# A nanobody against ribosomal protein uL24

The starting design is a nanobody that sits against a pair of strands, and the loop joining them, in large ribosomal subunit protein uL24.

Target sequence: MSKLHIKKGDIVFVNAGEDKGKTGRVLQVLVKDNRAIVEGINVVSKHTKPNAKNPQGGIEKKEAPIHLSNLNVVDPKSGKATRIGRKLNEKGALVRYSKKSGEEIK

Starting nanobody: QVQLQESGGGLVQAGGSLRLSCAASGNTSSILIMGWYRQAPGKEREFVAGIDRDRTYYADSVKGRFTISRDNAKNTVYLQMNSLKPEDTAVYYCAAILLRSDRRYWGQGTQVTVSS

Backbone model:
Amino acid sequence: MSKLHIKKGDIVFVNAGEDKGKTGRVLQVLVKDNRAIVEGINVVSKHTKPNAKNPQGGIEKKEAPIHLSNLNVVDPKSGKATRIGRKLNEKGALVRYSKKSGEEIK
Amino acid sequence: QVQLQESGGGLVQAGGSLRLSCAASGNTSSILIMGWYRQAPGKEREFVAGIDRDRTYYADSVKGRFTISRDNAKNTVYLQMNSLKPEDTAVYYCAAILLRSDRRYWGQGTQVTVSS
């Protein structure tokens, strides 16, 4: 079983660490590092110099990367953490599915 | 790496049968799904049939006529094609999908020609 198939836009459950038990949407997958940025998860404070988006600068909160091993995709039917399998659809395309419910994960 | 070798193609009359074989070699323990696709002249490659550990898959156009099976000891997948029609004429490609990749590995293809 592999976490390599977590994608941007997935709803994921945090299974370890300080954010254990929380869920969030994957904003970005950092494939080279086996990490992802997840909305509302692993939020840290960063000092930001003045720029066009924040002319005053200051302290900004942002999500730091979290390792994919700490994440599970949320089963769309039950709303609970699940593992992902892969199968073919009726047109022969490779799709992801929840091993818990069998539902396709889009 | 996985290498795929198709065999069993040829010329057959409508209503006839052929059996295609696809032998896999190399890192075969990493194979998740094997299957068959076909491409007729001037058309896009289309799905025919597939097999994984738990399931078989068929395109609607071949259901009831084609049967996919495998021999794990030989790392070989078979496509039994019965009741062949001229519209089944195509190059048939074996494909494999590996556990750690979404990329398909392809064989070289084997020609199937069904004459009326």

Residues are numbered sequentially along each chain, without an antibody numbering scheme. All structures here are modeled, so every effect on binding is a prediction rather than a measurement.

The nanobody's CDR3 gathers around target R86: D102 forms a salt bridge to it, while L98, L99 and S101 make backbone hydrogen bonds. Binder L32 rests against the same arginine. Binder I33 and Y57 lie on target K87 and L88, and I97 and D102 on target L94. Framework F47 covers target L88, K91 and G92, and binder Y37 and R104 hydrogen-bond to the G92 backbone.

Each variant carries substitutions in the parent, meaning the best nanobody so far, and is compared with it.

## R55E and D102F

What happens with R55E in CDR2 and D102F in CDR3? Computed binding drops sharply, and the parent stays. Binder R55 only grazes target K87 and Y97, whereas D102 pairs with target R86. The variant has no reliable pose. Phenylalanine cannot form that salt bridge, but either substitution could be responsible.

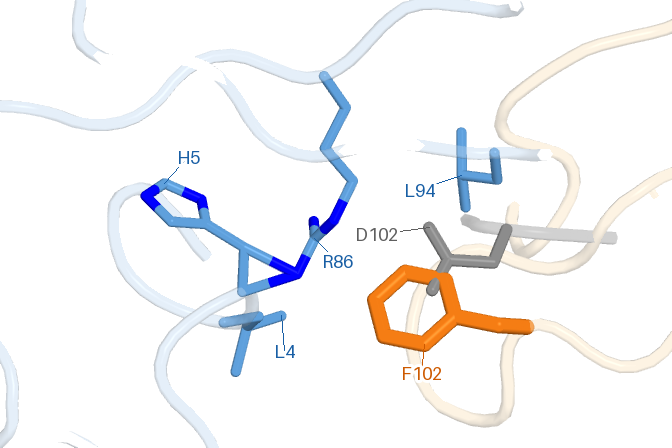
D102F beside target L4, H5, R86 and L94, with the old side chain gray, the new one orange and target residues blue. Here and below, any dashes link polar atoms that lie close in one sampled model; the text goes by what most predictions agree on, which may be fewer bonds.

## I97D and L98G

How do I97D and L98G, neighbors in CDR3, fare? They are predicted to weaken binding and are dropped. D97 still lies on target L94, but sets a charge against a nonpolar side chain. G98 loses the backbone hydrogen bond to target R86, as does S101. Binder D102 leaves target L94, though Y37 settles against target G92. Poorer hydrophobic packing and a looser loop are both plausible causes.

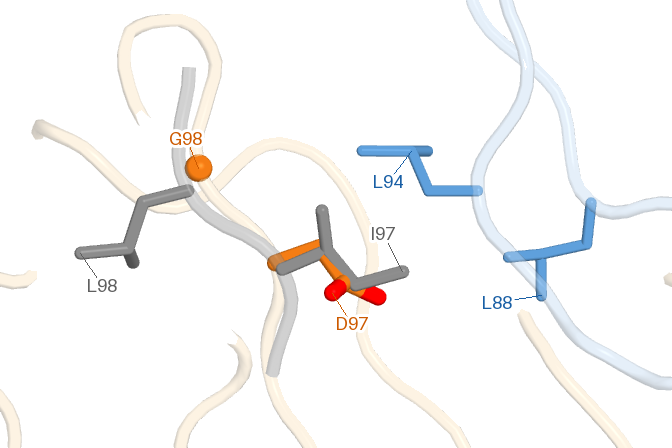
I97D and L98G near target L88 and L94, with the old binder laid onto the new pose.

## R55G

What does R55G do alone? It is computed to be strongly unfavorable, so R55 stays. No dependable pose emerges, which the arginine's faint contact with target K87 and Y97 does not explain. Glycine may make CDR2 too flexible.

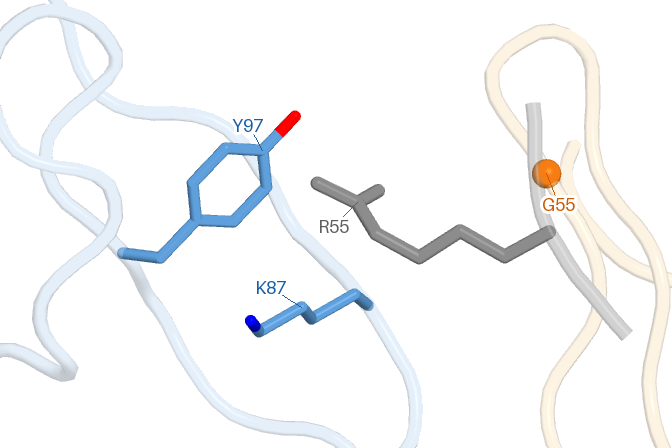
R55G near target K87 and Y97.

## D102N and R104L

What follows from D102N with R104L in CDR3? Computed binding goes down, and the parent is kept. Asparagine lacks the charge that pairs with target R86, and leucine's side chain cannot hydrogen-bond to target G92. The variant's placement is uncertain, and the two effects cannot be separated.

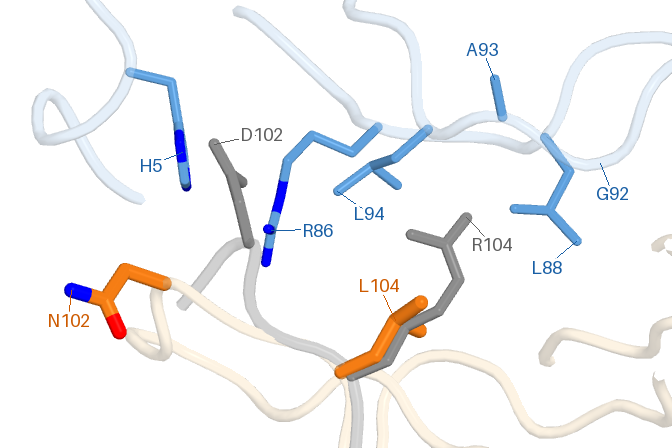
D102N and R104L laid onto the parent's pose, near target R86, L88, G92 and L94.

## D102E

What about the longer acid, D102E? Predicted binding is essentially unchanged, and D102 stays. Glutamate keeps the salt bridge to target R86 and the contact with target L94. Binder L98, L99 and S101 lose their backbone hydrogen bonds to R86, while Y37 gains packing on target G92. The charge pair may matter more than those bonds.

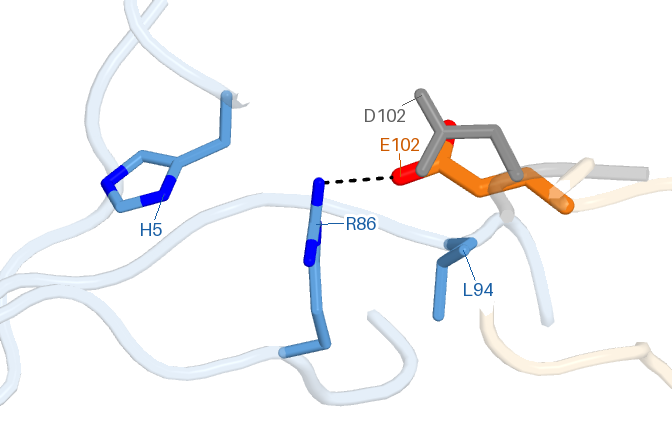
D102E beside target H5, R86 and L94.

## Y57Q

How does CDR2 take Y57Q? Computed binding holds about level, so the parent remains. Tyrosine lies on target K87 and L88, whereas glutamine meets target N89 and E90, a polar patch that suits an amide. Binder F47 also reaches E90. One set of contacts seems to replace the other evenly.

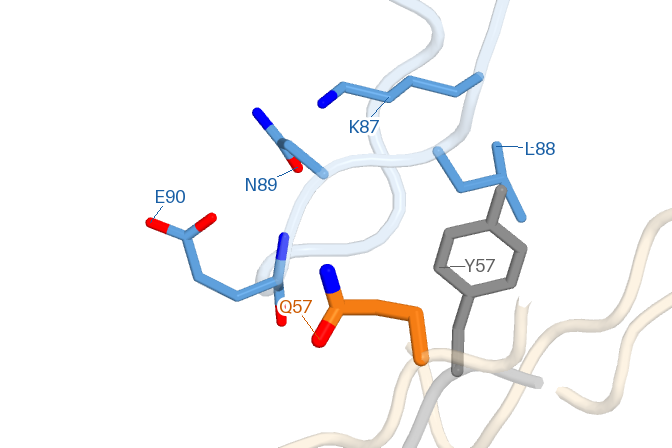
Y57Q with target K87, L88, N89 and E90.

## Y57H and S101T

And Y57H in CDR2 with S101T in CDR3? The pair is predicted to weaken binding greatly and is discarded. Histidine shrinks the ring that lies on target K87 and L88, and threonine adds a branch where the backbone bonds to target R86. With no trustworthy pose, the cause remains open.

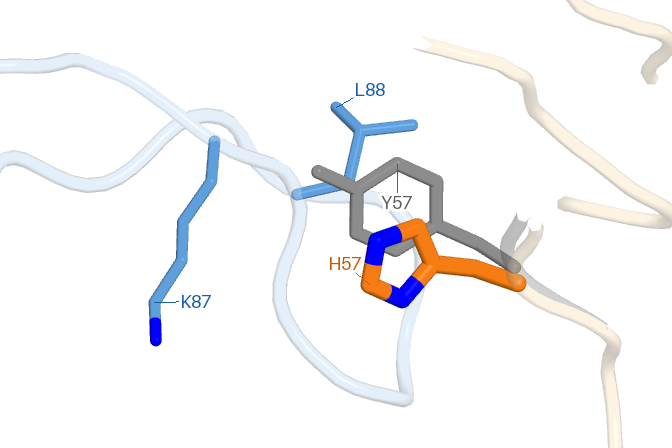
Y57H laid onto the parent's pose, by target K87 and L88.

## Y57F

What is the effect of Y57F, which removes only a hydroxyl? Computed binding falls steeply, and the parent stands. The variant cannot be placed with confidence, although phenylalanine could in principle cover target K87 and L88 as tyrosine does. Since glutamine is tolerated, this position may prefer a polar tip, but the contacts do not show why.

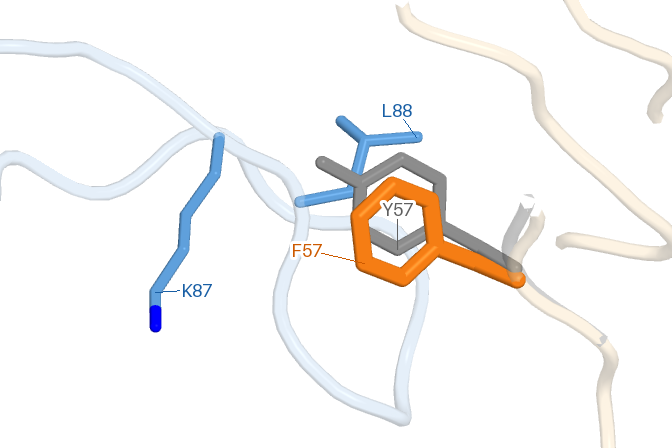
Y57F laid onto the parent's pose, next to target K87 and L88.

## L32R and R104H

What comes of L32R in CDR1 with R104H in CDR3? Together they are computed to be highly unfavorable and are not kept. The model finds no convincing pose. R32 could repel target R86, which the leucine rests against, and the shorter H104 may not reach the backbone of target G92.

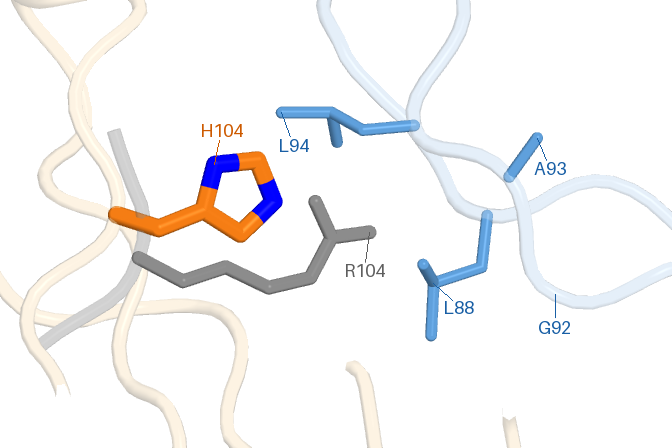
R104H near target L88, G92, A93 and L94.

## L32V

How does the conservative L32V fare? It is predicted to weaken binding severely, so leucine stays. No reliable pose remains. Valine is shorter and branches closer to the backbone, so it may fail to reach target R86 or may distort CDR1.

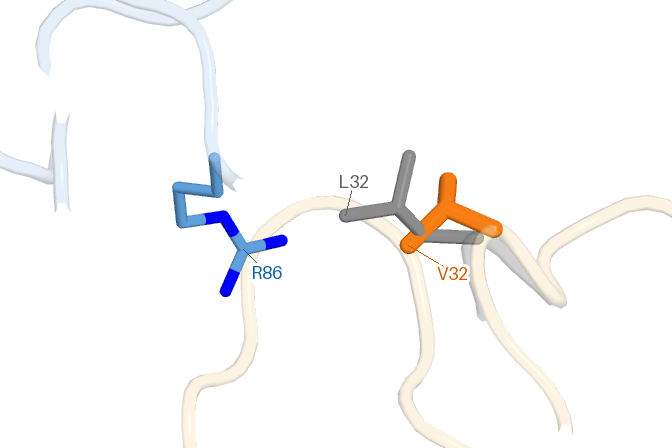
L32V laid onto the parent's pose, beside target R86.

## Y57Q and R104W

What happens when Y57Q is paired with R104W? Computed binding goes up, and this variant becomes the parent. Q57 again moves from target K87 and L88 to N89 and E90. W104 gives up the hydrogen bond to target G92 and only brushes L88, G92 and L94. Binder Y37 and F47 gain packing on target G92 and E90 respectively, while L98 and S101 lose their bonds to target R86.

Y57Q alone is neutral, which points to R104W or the combination. Tryptophan may suit this nonpolar patch, though such light contacts hardly explain the gain.

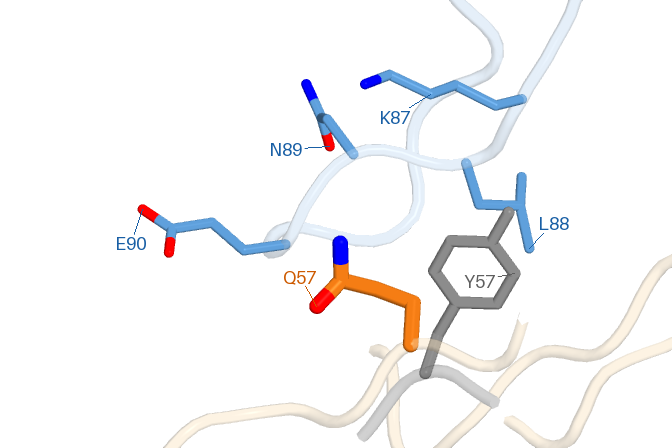
Y57Q among target K87, L88, N89 and E90.

## R100V and W104H

What do R100V and W104H do in CDR3? Predicted binding drops a long way, and neither is carried forward. In the parent, R100 lies against target M1 and L4, and W104 skims target L88, G92 and L94. Both replacements are smaller and may cover less, but there is no dependable pose to check.

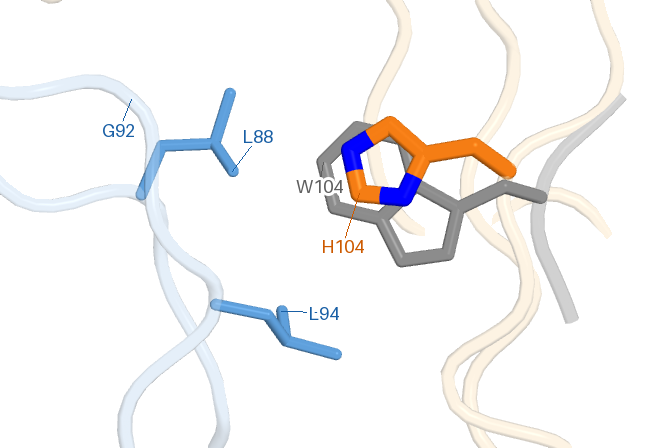
W104H laid onto the parent's pose, near target L88, G92 and L94.

## L99D

What does L99D bring to CDR3? It is predicted to strengthen binding and joins Y57Q and R104W in the new parent. A backbone hydrogen bond to target R86 gives way to a salt bridge. Arginine can engage more than one carboxylate, so D99 probably complements binder D102.

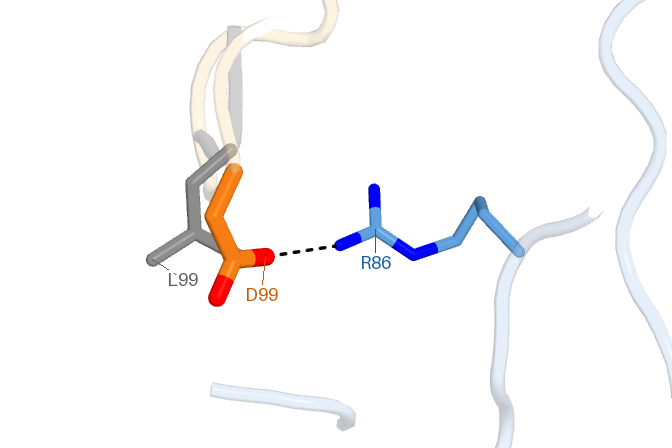
L99D beside target R86.

## R100F

How about R100F, next door? Computed binding goes down, so R100 is retained. In this parent the arginine lightly touches target M1, L4, H5 and R86, while phenylalanine grazes only L4 and R86. Binder L98 and S101 regain backbone bonds to R86 and W104 settles on target L88, but D99 loses its salt bridge. That loss appears to outweigh the gains.

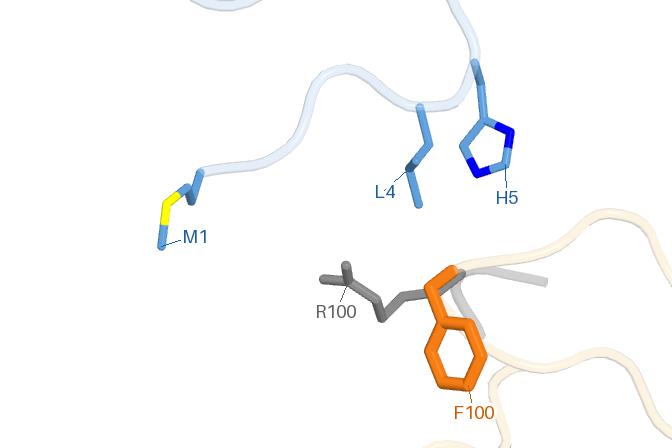
R100F near target M1, L4 and H5.

## I33L and R55T

What results from I33L in CDR1 with R55T in CDR2? The pair is computed to be unfavorable, leaving the parent in place. L33 covers target K87 and L88 as isoleucine does. R55 rests on K87 in this parent, but the shorter threonine has no lasting target contact. That is a plausible cause, although I33L may contribute.

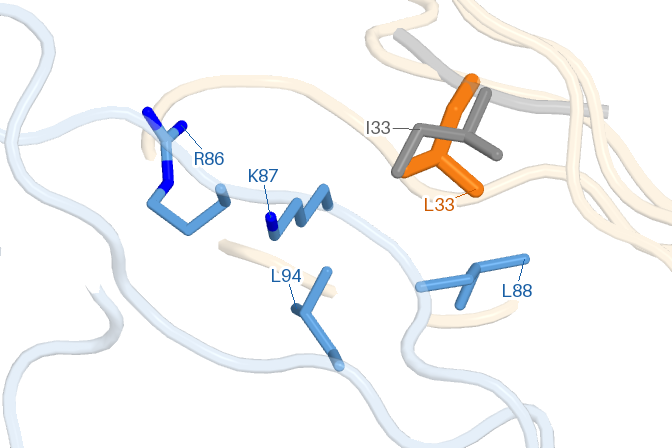
I33L with target R86, K87, L88 and L94.

## I97H and D102K

What do I97H and D102K do in CDR3? They are predicted to weaken binding drastically and are set aside. No credible pose is found. Histidine puts a polar ring where isoleucine meets target L94, and lysine puts a positive charge where aspartate pairs with target R86. Either could be disruptive.

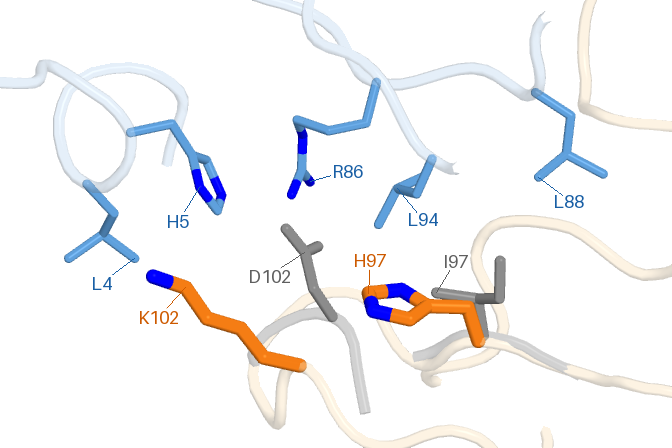
I97H and D102K laid onto the parent's pose, near target R86, L88 and L94.

## The resulting design

The best design carries Y57Q, L99D and R104W. Its predicted binding is far stronger than that of the starting nanobody, and its interface is modeled with moderate confidence.

Final nanobody: QVQLQESGGGLVQAGGSLRLSCAASGNTSSILIMGWYRQAPGKEREFVAGIDRDRTQYADSVKGRFTISRDNAKNTVYLQMNSLKPEDTAVYYCAAILDRSDRWYWGQGTQVTVSS

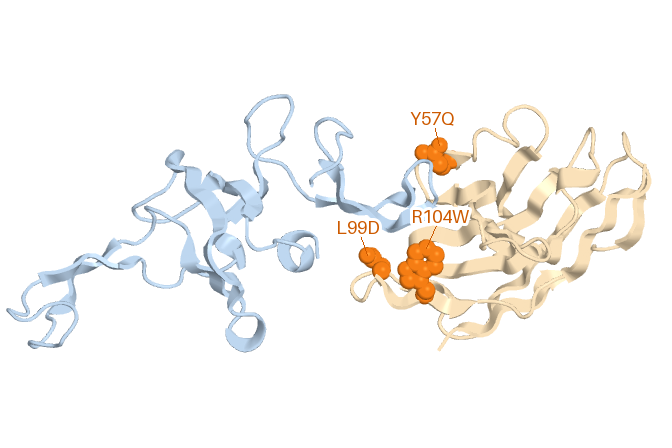
The whole final complex, with the target pale blue, the binder pale orange and side chains that differ from the start as orange spheres.

## What this target wants from a binder

The predictions favor acidic side chains around target R86: aspartate at binder position 99, and aspartate or glutamate at 102, with leucine at 32 alongside. These salt bridges seem to count for more than CDR3's backbone hydrogen bonds.

Along the strands, the modeled interface uses nonpolar binder residues: I33 on target K87 and L88, I97 on target L94, and F47 across target L88 and the loop. Binder Y37 bonds to the backbone of target G92. Y37 and F47 are never varied, so their importance is inferred from contacts alone. The predictions also favor keeping arginine at binder positions 55 and 100, and pairing glutamine at 57 with tryptophan at 104.

The clearest substitutions to avoid are L32V, R55G, Y57F and R100F, each computed to be unfavorable alone. Removing the negative charge at 102, making 97 polar or placing histidine at 104 also looks risky, though that evidence comes only from paired substitutions.